A minibinder against the sporulation protein SsgA

The starting design is a 66-residue minibinder that lays three strands and a helix against the sporulation protein SsgA from Frankiaceae.

Target sequence: MSDRWSSEKNSIVGNMPIGQVMGNGERVPLTGLLRFDPTDPIAITLVVRMVGDQMVEWTFARDLLAAGGHQPAGVGDVRIGPSQGDRKWALTISLTGPEGQAELELPSRRVGTFLRQTYAAVPAEMEASLIDWGSEFESLLGPQKPTRDGSPDR

Starting design: MDYEIELKRRIKRVNGGEPYIHYFFRLKSKDSPEPIYITLRSPEDEGEEIDLDRLEELYERYKELQ

Structure prediction before any mutation:
Amino acid sequence: MSDRWSSEKNSIVGNMPIGQVMGNGERVPLTGLLRFDPTDPIAITLVVRMVGDQMVEWTFARDLLAAGGHQPAGVGDVRIGPSQGDRKWALTISLTGPEGQAELELPSRRVGTFLRQTYAAVPAEMEASLIDWGSEFESLLGPQKPTRDGSPDR
Amino acid sequence: MDYEIELKRRIKRVNGGEPYIHYFFRLKSKDSPEPIYITLRSPEDEGEEIDLDRLEELYERYKELQ
């Protein structure tokens, strides 16, 4: 049964403090979350609350986040790795977008807890069973769109 | 080619009213003992052949940084 409005009810969310690393090395405290929708199990959405109530969302592979917890991973617009130096309790996520580059630090323990919850819900070997090999799928992000609802399908 | 694409996915997102296409690639390569994960964000959908030239460019940059 596919039910677009209920996919938010089944999502796994890990709220956490996020530090934005500035060019001078200072860290700006932000808040945000990681979100996983079991109907789109290859993807994780990072949501960050920016200054001025702007919410910024980034989507990338779940297994990229898992790999980045152990060693630097990723090429291109999303790169993830353990934070350097005295900040071994954190992960760094580097993002490249139209507004430039951003470097975010997330607490490793909370990311780990989130990932364990997502793998308990949809194990890695079950990801392929949810993919339509004849088409690509879209994930539903939070609020309903007013005109076209790009609900996930199977 | 010096790599094999193990996984390729295309996901459409709408954020703040602007559509974006997220491409995920997982590569297997003799240049790395671990999988290589490439994420690209594009403002338009270019189909399944999208970004193969860009993928190769990023792979070559990855090799340069090893």

The binder's third strand makes backbone hydrogen bonds to the target through Tyr37, Thr39 and Arg41, gripping target Val75 and Asp77. Its first two strands cover the surface around target Ile42 and Thr59, and its helix rests on target Val75. All structures and outcomes here are computed predictions of the interface, not measurements. Each candidate is made from, and compared with, the template, meaning the best design so far. Residues belong to the binder unless marked as the target's.

The first candidate, Phe24→Leu + Arg41→Asn, is predicted to be damaging. In the template, Phe24 on the second strand lies against target Ile42, Ala43, Phe60 and Ala61, while Arg41 leans on target Trp58. Shortening both could loosen the fit, but the candidate's placement is too uncertain to read new contacts from. The template stays.

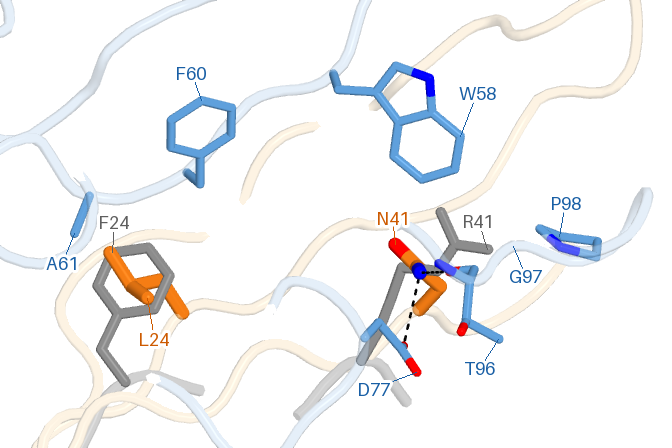
Phe24→Leu + Arg41→Asn near target Trp58, Phe60 and Asp77, with old side chains gray, new ones orange and target residues blue. Only one of the repeated predictions is pictured each time, with dashes for its possible hydrogen bonds; the text follows the consensus of the predictions, so the two can differ.

His22→Thr + Arg41→Asn is predicted to be advantageous and becomes the template. The binder shifts, and Thr22 only grazes target Thr59, giving up the histidine's hydrogen bond. Asn41 leaves target Trp58 but keeps the backbone bond to target Asp77, rests against that residue and bonds to the backbone of target Thr96. A short amide may suit these exposed backbone groups, although its opposite fortunes in two pairings show that context matters.

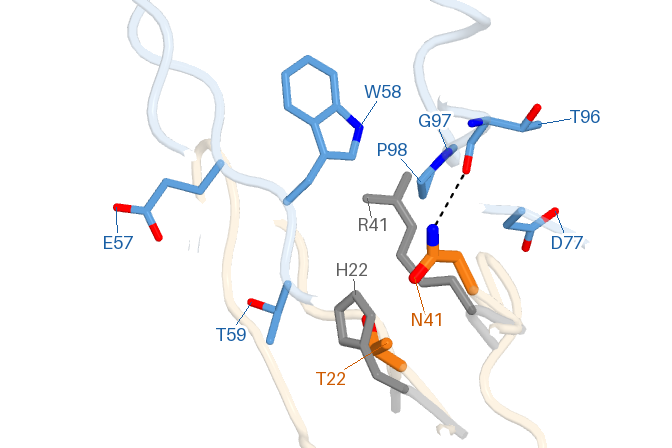
His22→Thr + Arg41→Asn beside target Thr59, Asp77 and Thr96.

For Tyr62→Trp + Leu65→Ser, both in the helix, the prediction is advantageous, and the pair is kept. Trp62 covers target Val75 as the tyrosine did, while position 65 has no lasting contact in either form. The broader ring may bury the valine better, though the edits are not tested apart.

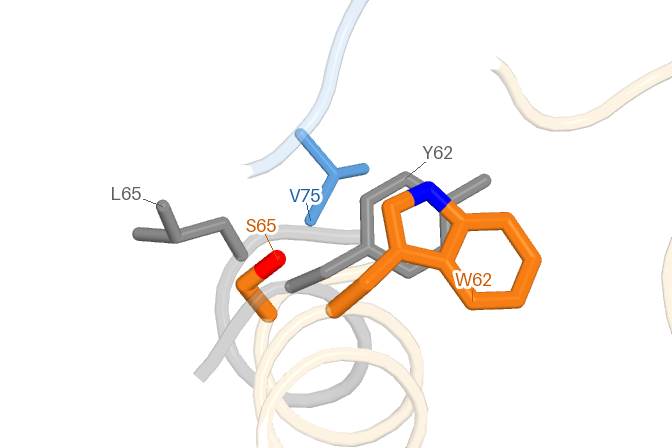
Tyr62→Trp + Leu65→Ser with target Val75.

Arg9→Gln + Tyr37→Lys is predicted to be damaging and is dropped. On the first strand, Gln9 reduces a salt bridge with target Asp40 to a hydrogen bond and leaves target Ile42. Lys37 preserves the backbone pairing and still meets target Asp63 and Leu64, but loses target Ala67. The lost charge pair or the lost ring could be responsible.

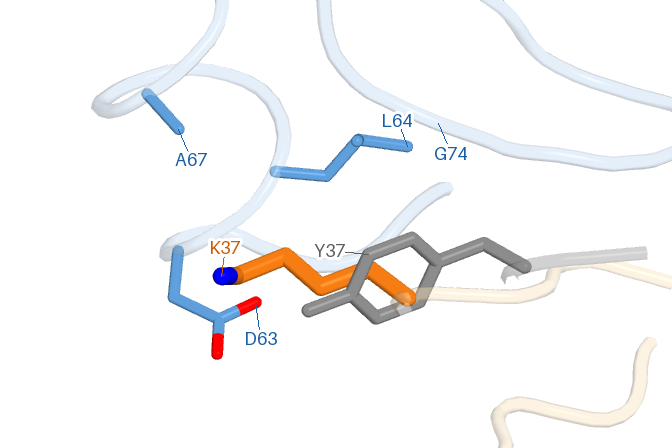
Tyr37→Lys beside target Asp63, Leu64 and Ala67.

The helix edits Glu48→Arg + Leu52→Arg are predicted to be tolerated, with no clear gain, so the template stands. Glu48 only brushes target Arg154, and Leu52 and both new arginines make no persistent contact. Added positive charge seems to find no partner here.

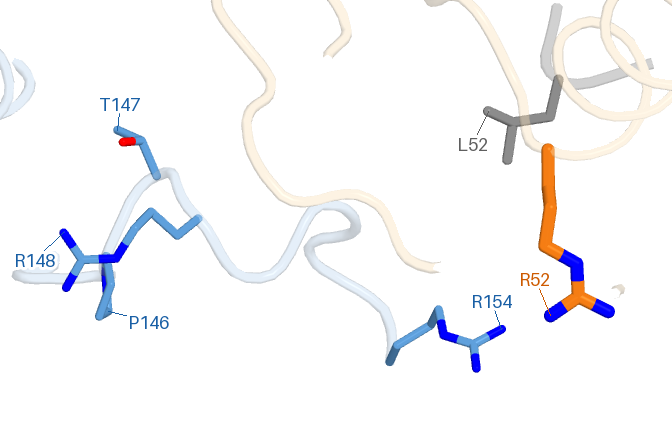
Leu52→Arg with target Pro146, Thr147, Arg148 and Arg154.

Tyr37→Glu + Glu48→Ala is discarded, being predicted to be severely damaging. Ala48 forfeits only a glancing contact, but Glu37 puts a carboxylate beside target Asp63 and no longer reaches target Ala67. The binder moves, and Arg13 loses its salt bridge to target Glu57. Repulsion between like charges is a plausible cause.

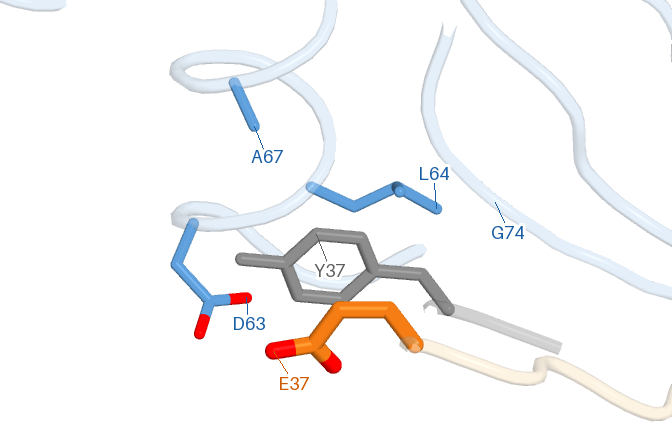
Tyr37→Glu beside target Asp63, Leu64 and Ala67.

Lys12→Arg + Tyr37→Glu is predicted to be damaging and is set aside. Position 12, on the first strand, stays clear of the target before and after. Glu37 again sits near target Asp63, and the Arg13 salt bridge again breaks. Recurrence with a different partner edit points toward the glutamate.

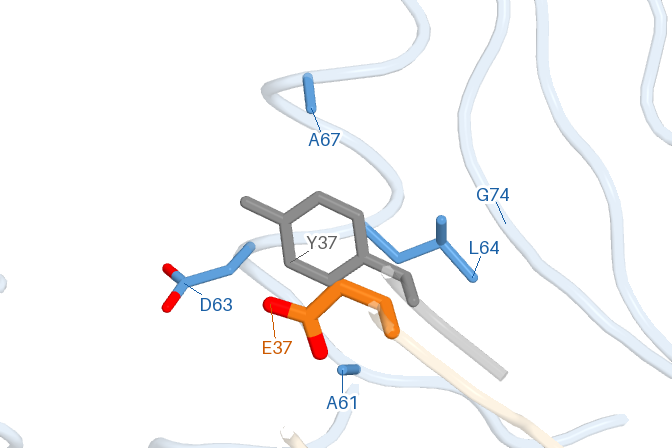
Tyr37→Glu among target Ala61, Asp63, Leu64 and Ala67.

With Ile38→Val + Glu44→Lys, the change is predicted to be advantageous, giving a new template. Val38 keeps the third strand against target Val75, and loop position 44 remains out of contact. As the binder resettles, Ile36 also reaches that valine, while Asn15 loses a bond to the backbone of target Glu57. The smaller side chain may allow closer seating, or the charge reversal may favor approach to this acidic site.

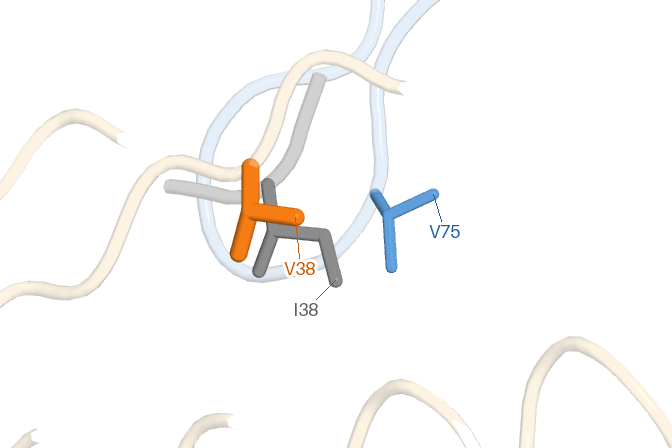
Ile38→Val against target Val75.

The pair Ile11→Thr + Pro43→Ile is predicted to be damaging and goes no further. Ile11, on the first strand, skims target Asp40, Ala43 and Thr59, whereas Thr11 skims only the last. Loop position 43 has no stable contact either way, yet the binder shifts and Arg13 loses its hydrogen bond to target Thr59. Added polarity at 11 or a loop loosened by losing proline might explain this.

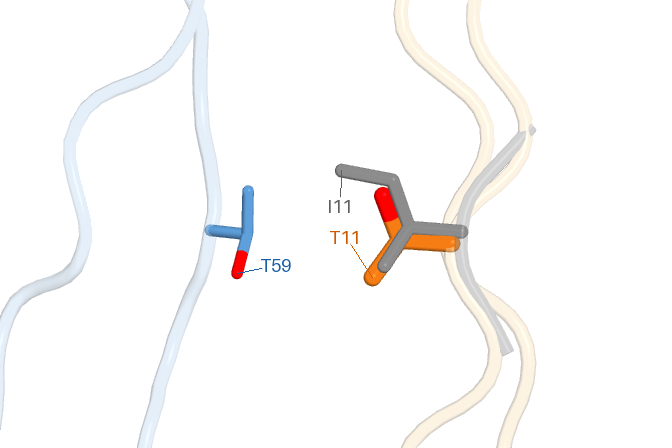
Ile11→Thr near target Thr59, with the old binder laid onto the new pose.

Ile11→Val + Phe24→Leu, predicted to be advantageous, is carried forward. Leu24 retains target Ala43 and Phe60 but leaves target Thr59 and Ala61, and Tyr37 slips off target Ala67. In exchange, Val11 and Thr22 settle onto target Thr59. Smaller side chains may let the sheet sit closer there. Leu24 also appeared in the damaging first candidate, so its value apparently depends on its neighbors.

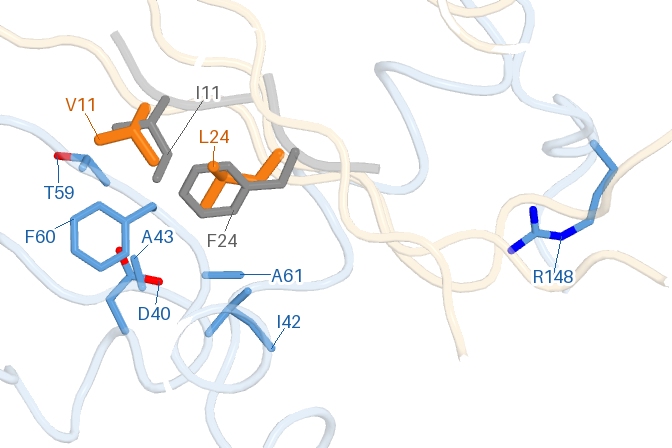
Ile11→Val + Phe24→Leu over target Ala43, Thr59 and Phe60.

Leu24→Tyr + Tyr37→Ile is predicted to be strongly damaging, and the template holds. Tyr24 trades target Ala43 and Phe60 for target Ala61 and a hydrogen bond to target Asp63, while Ile37 keeps the same partners as the tyrosine. The binder shifts, and Val11 and Thr22 lift off target Thr59. The new bond seems poor compensation for lost packing, though removing the ring at 37 may also contribute.

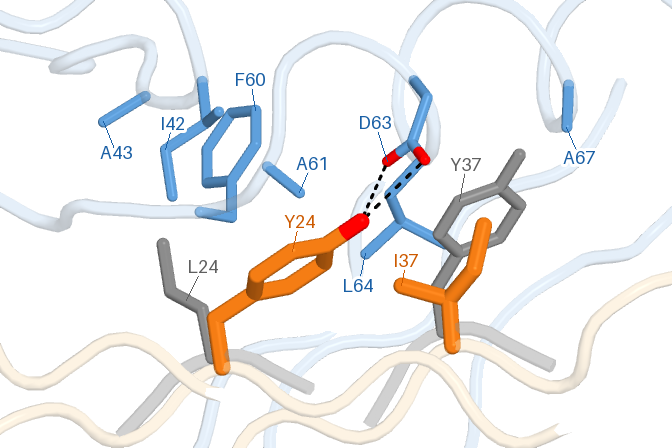
Leu24→Tyr + Tyr37→Ile near target Ala43, Phe60, Asp63 and Leu64.

Arg9→Lys + Tyr20→Trp is predicted to be tolerated and leaves the template in place. Lys9 preserves the salt bridge to target Asp40 and touches target Ile42. On the second strand, Trp20 spreads from target Pro98 onto target Gly97 but gives up the tyrosine's bond to the backbone of target Glu57. The gains and losses may simply cancel.

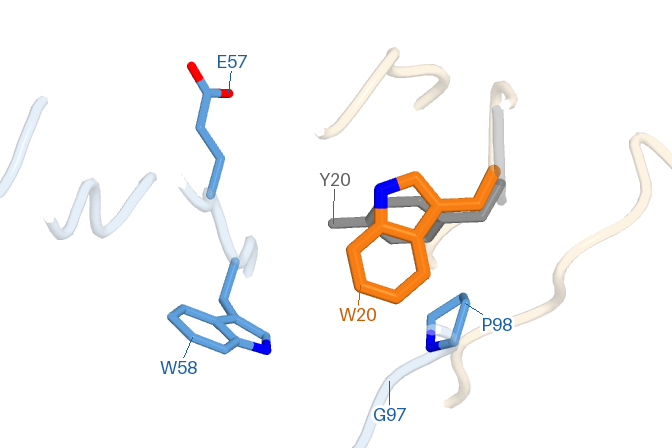
Tyr20→Trp beside target Glu57, Gly97 and Pro98.

For Asn15→Phe + Glu49→Lys, the prediction is a tolerated change that does not displace the template. Phe15, on the first strand, stays on target Val56 and reaches target Glu99, but cannot make the asparagine's bond to the backbone of target Glu57. Helix position 49 remains unengaged. Packing appears to substitute about evenly for the hydrogen bond.

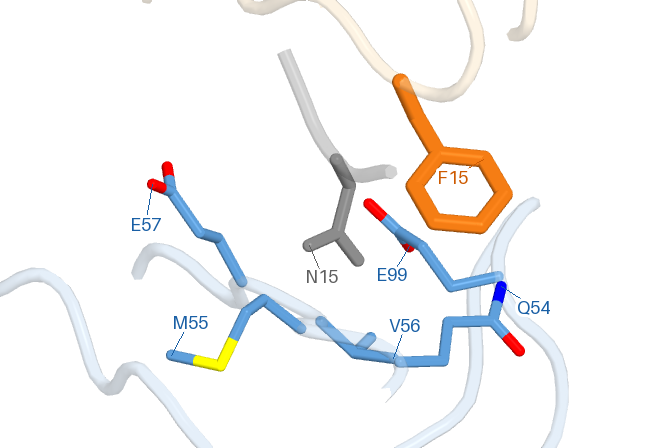
Asn15→Phe near target Val56, Glu57 and Glu99.

Tyr23→Leu + Tyr37→Phe is predicted to be advantageous and is adopted. Position 23, on the second strand, does not engage the target in either form. Phe37 keeps the backbone pairing, stays on target Asp63 and Leu64, and regains target Ala67. Leu58 now meets target Val75 as Val38 leaves it. A ring without a hydroxyl may fit this partly nonpolar patch better, though an indirect effect of Leu23 is possible.

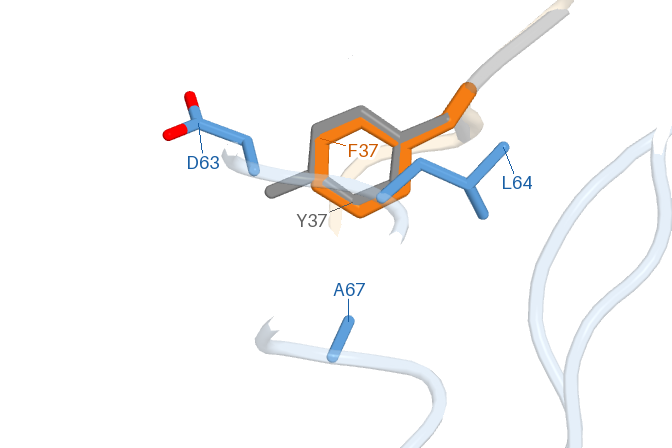
Tyr37→Phe against target Asp63, Leu64 and Ala67.

Predicted to be damaging, Lys8→Leu + Arg9→Lys is not retained. Leu8, on the first strand, makes a new contact with target Ile42, while Lys9 keeps its salt bridge but moves from target Ile42 to Ala43. Despite gains elsewhere, the shifted binder loses Leu7's contact with target Ile42 and Arg26's salt bridge to target Asp63. Since Lys9 was tolerated earlier, suspicion falls on Leu8.

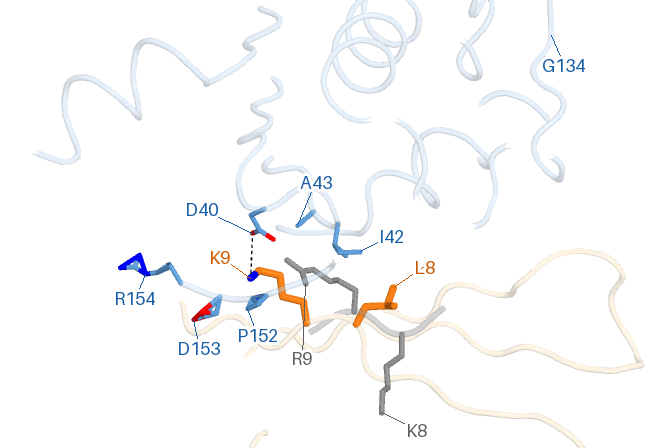
Lys8→Leu + Arg9→Lys near target Asp40, Ile42 and Ala43.

Lys8→Leu + Leu52→Asp is predicted to be highly damaging and is rejected. Neither position holds the target before or after, so direct contacts do not explain the result. The binder moves, drawing Ile36 and Leu58 off target Val75, although Val38 returns to it. Both edits make the binder more negative, which may be unfavorable against an acidic site.

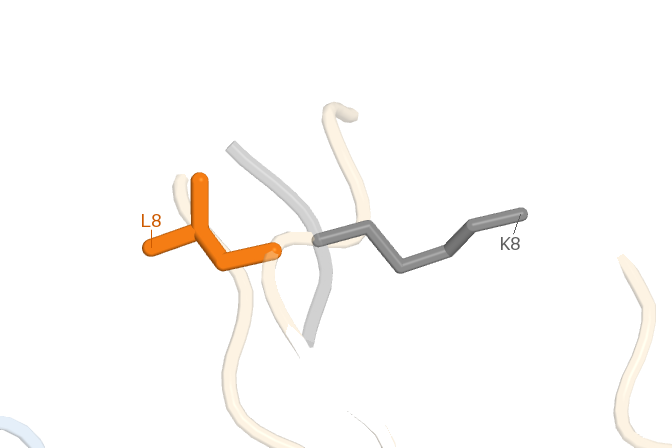
Lys8→Leu, with no target residue close enough to be drawn.

The best design overall is the template that acquired Phe37. It carries Ile11→Val + His22→Thr + Tyr23→Leu + Phe24→Leu + Tyr37→Phe + Ile38→Val + Arg41→Asn + Glu44→Lys + Tyr62→Trp + Leu65→Ser. Its interface is modelled with confidence, and the changes together are predicted to be strongly advantageous over the start.

Final design: MDYEIELKRRVKRVNGGEPYITLLFRLKSKDSPEPIFVTLNSPKDEGEEIDLDRLEELYERWKESQ

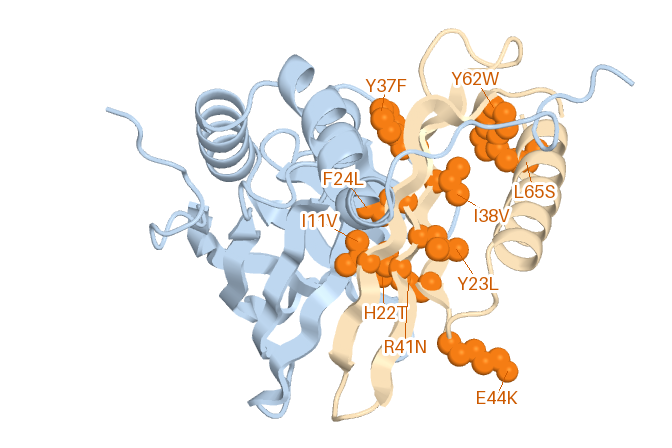
The final complex, with the target pale blue, the binder pale orange and side chains that differ from the start as orange spheres.

The predictions favor a binder whose third strand pairs with target Val75 and Asp77 through positions 37, 39 and 41, with a short amide at 41 reaching target Thr96. They favor an aromatic ring at 37, phenylalanine in the best design, and nonpolar cover for target Val75 from Ile36, Leu58 and Trp62. Compact side chains at 11 and 22 suit target Thr59, with leucine at 24 on target Ala43 and Phe60. Leu7 covers target Ile42, and an aromatic residue at 20 covers target Pro98. Positive side chains at 9, 13 and 26 answer target Asp40, Glu57 and Asp63.

The predictions most clearly disfavor an acid at 37 and, less directly, leucine in place of Lys8. Gln9, Thr11, Tyr24, Lys37, Ile37, Ile43 and Asp52 each occur only in a damaging pair, so they warrant caution without bearing the blame alone.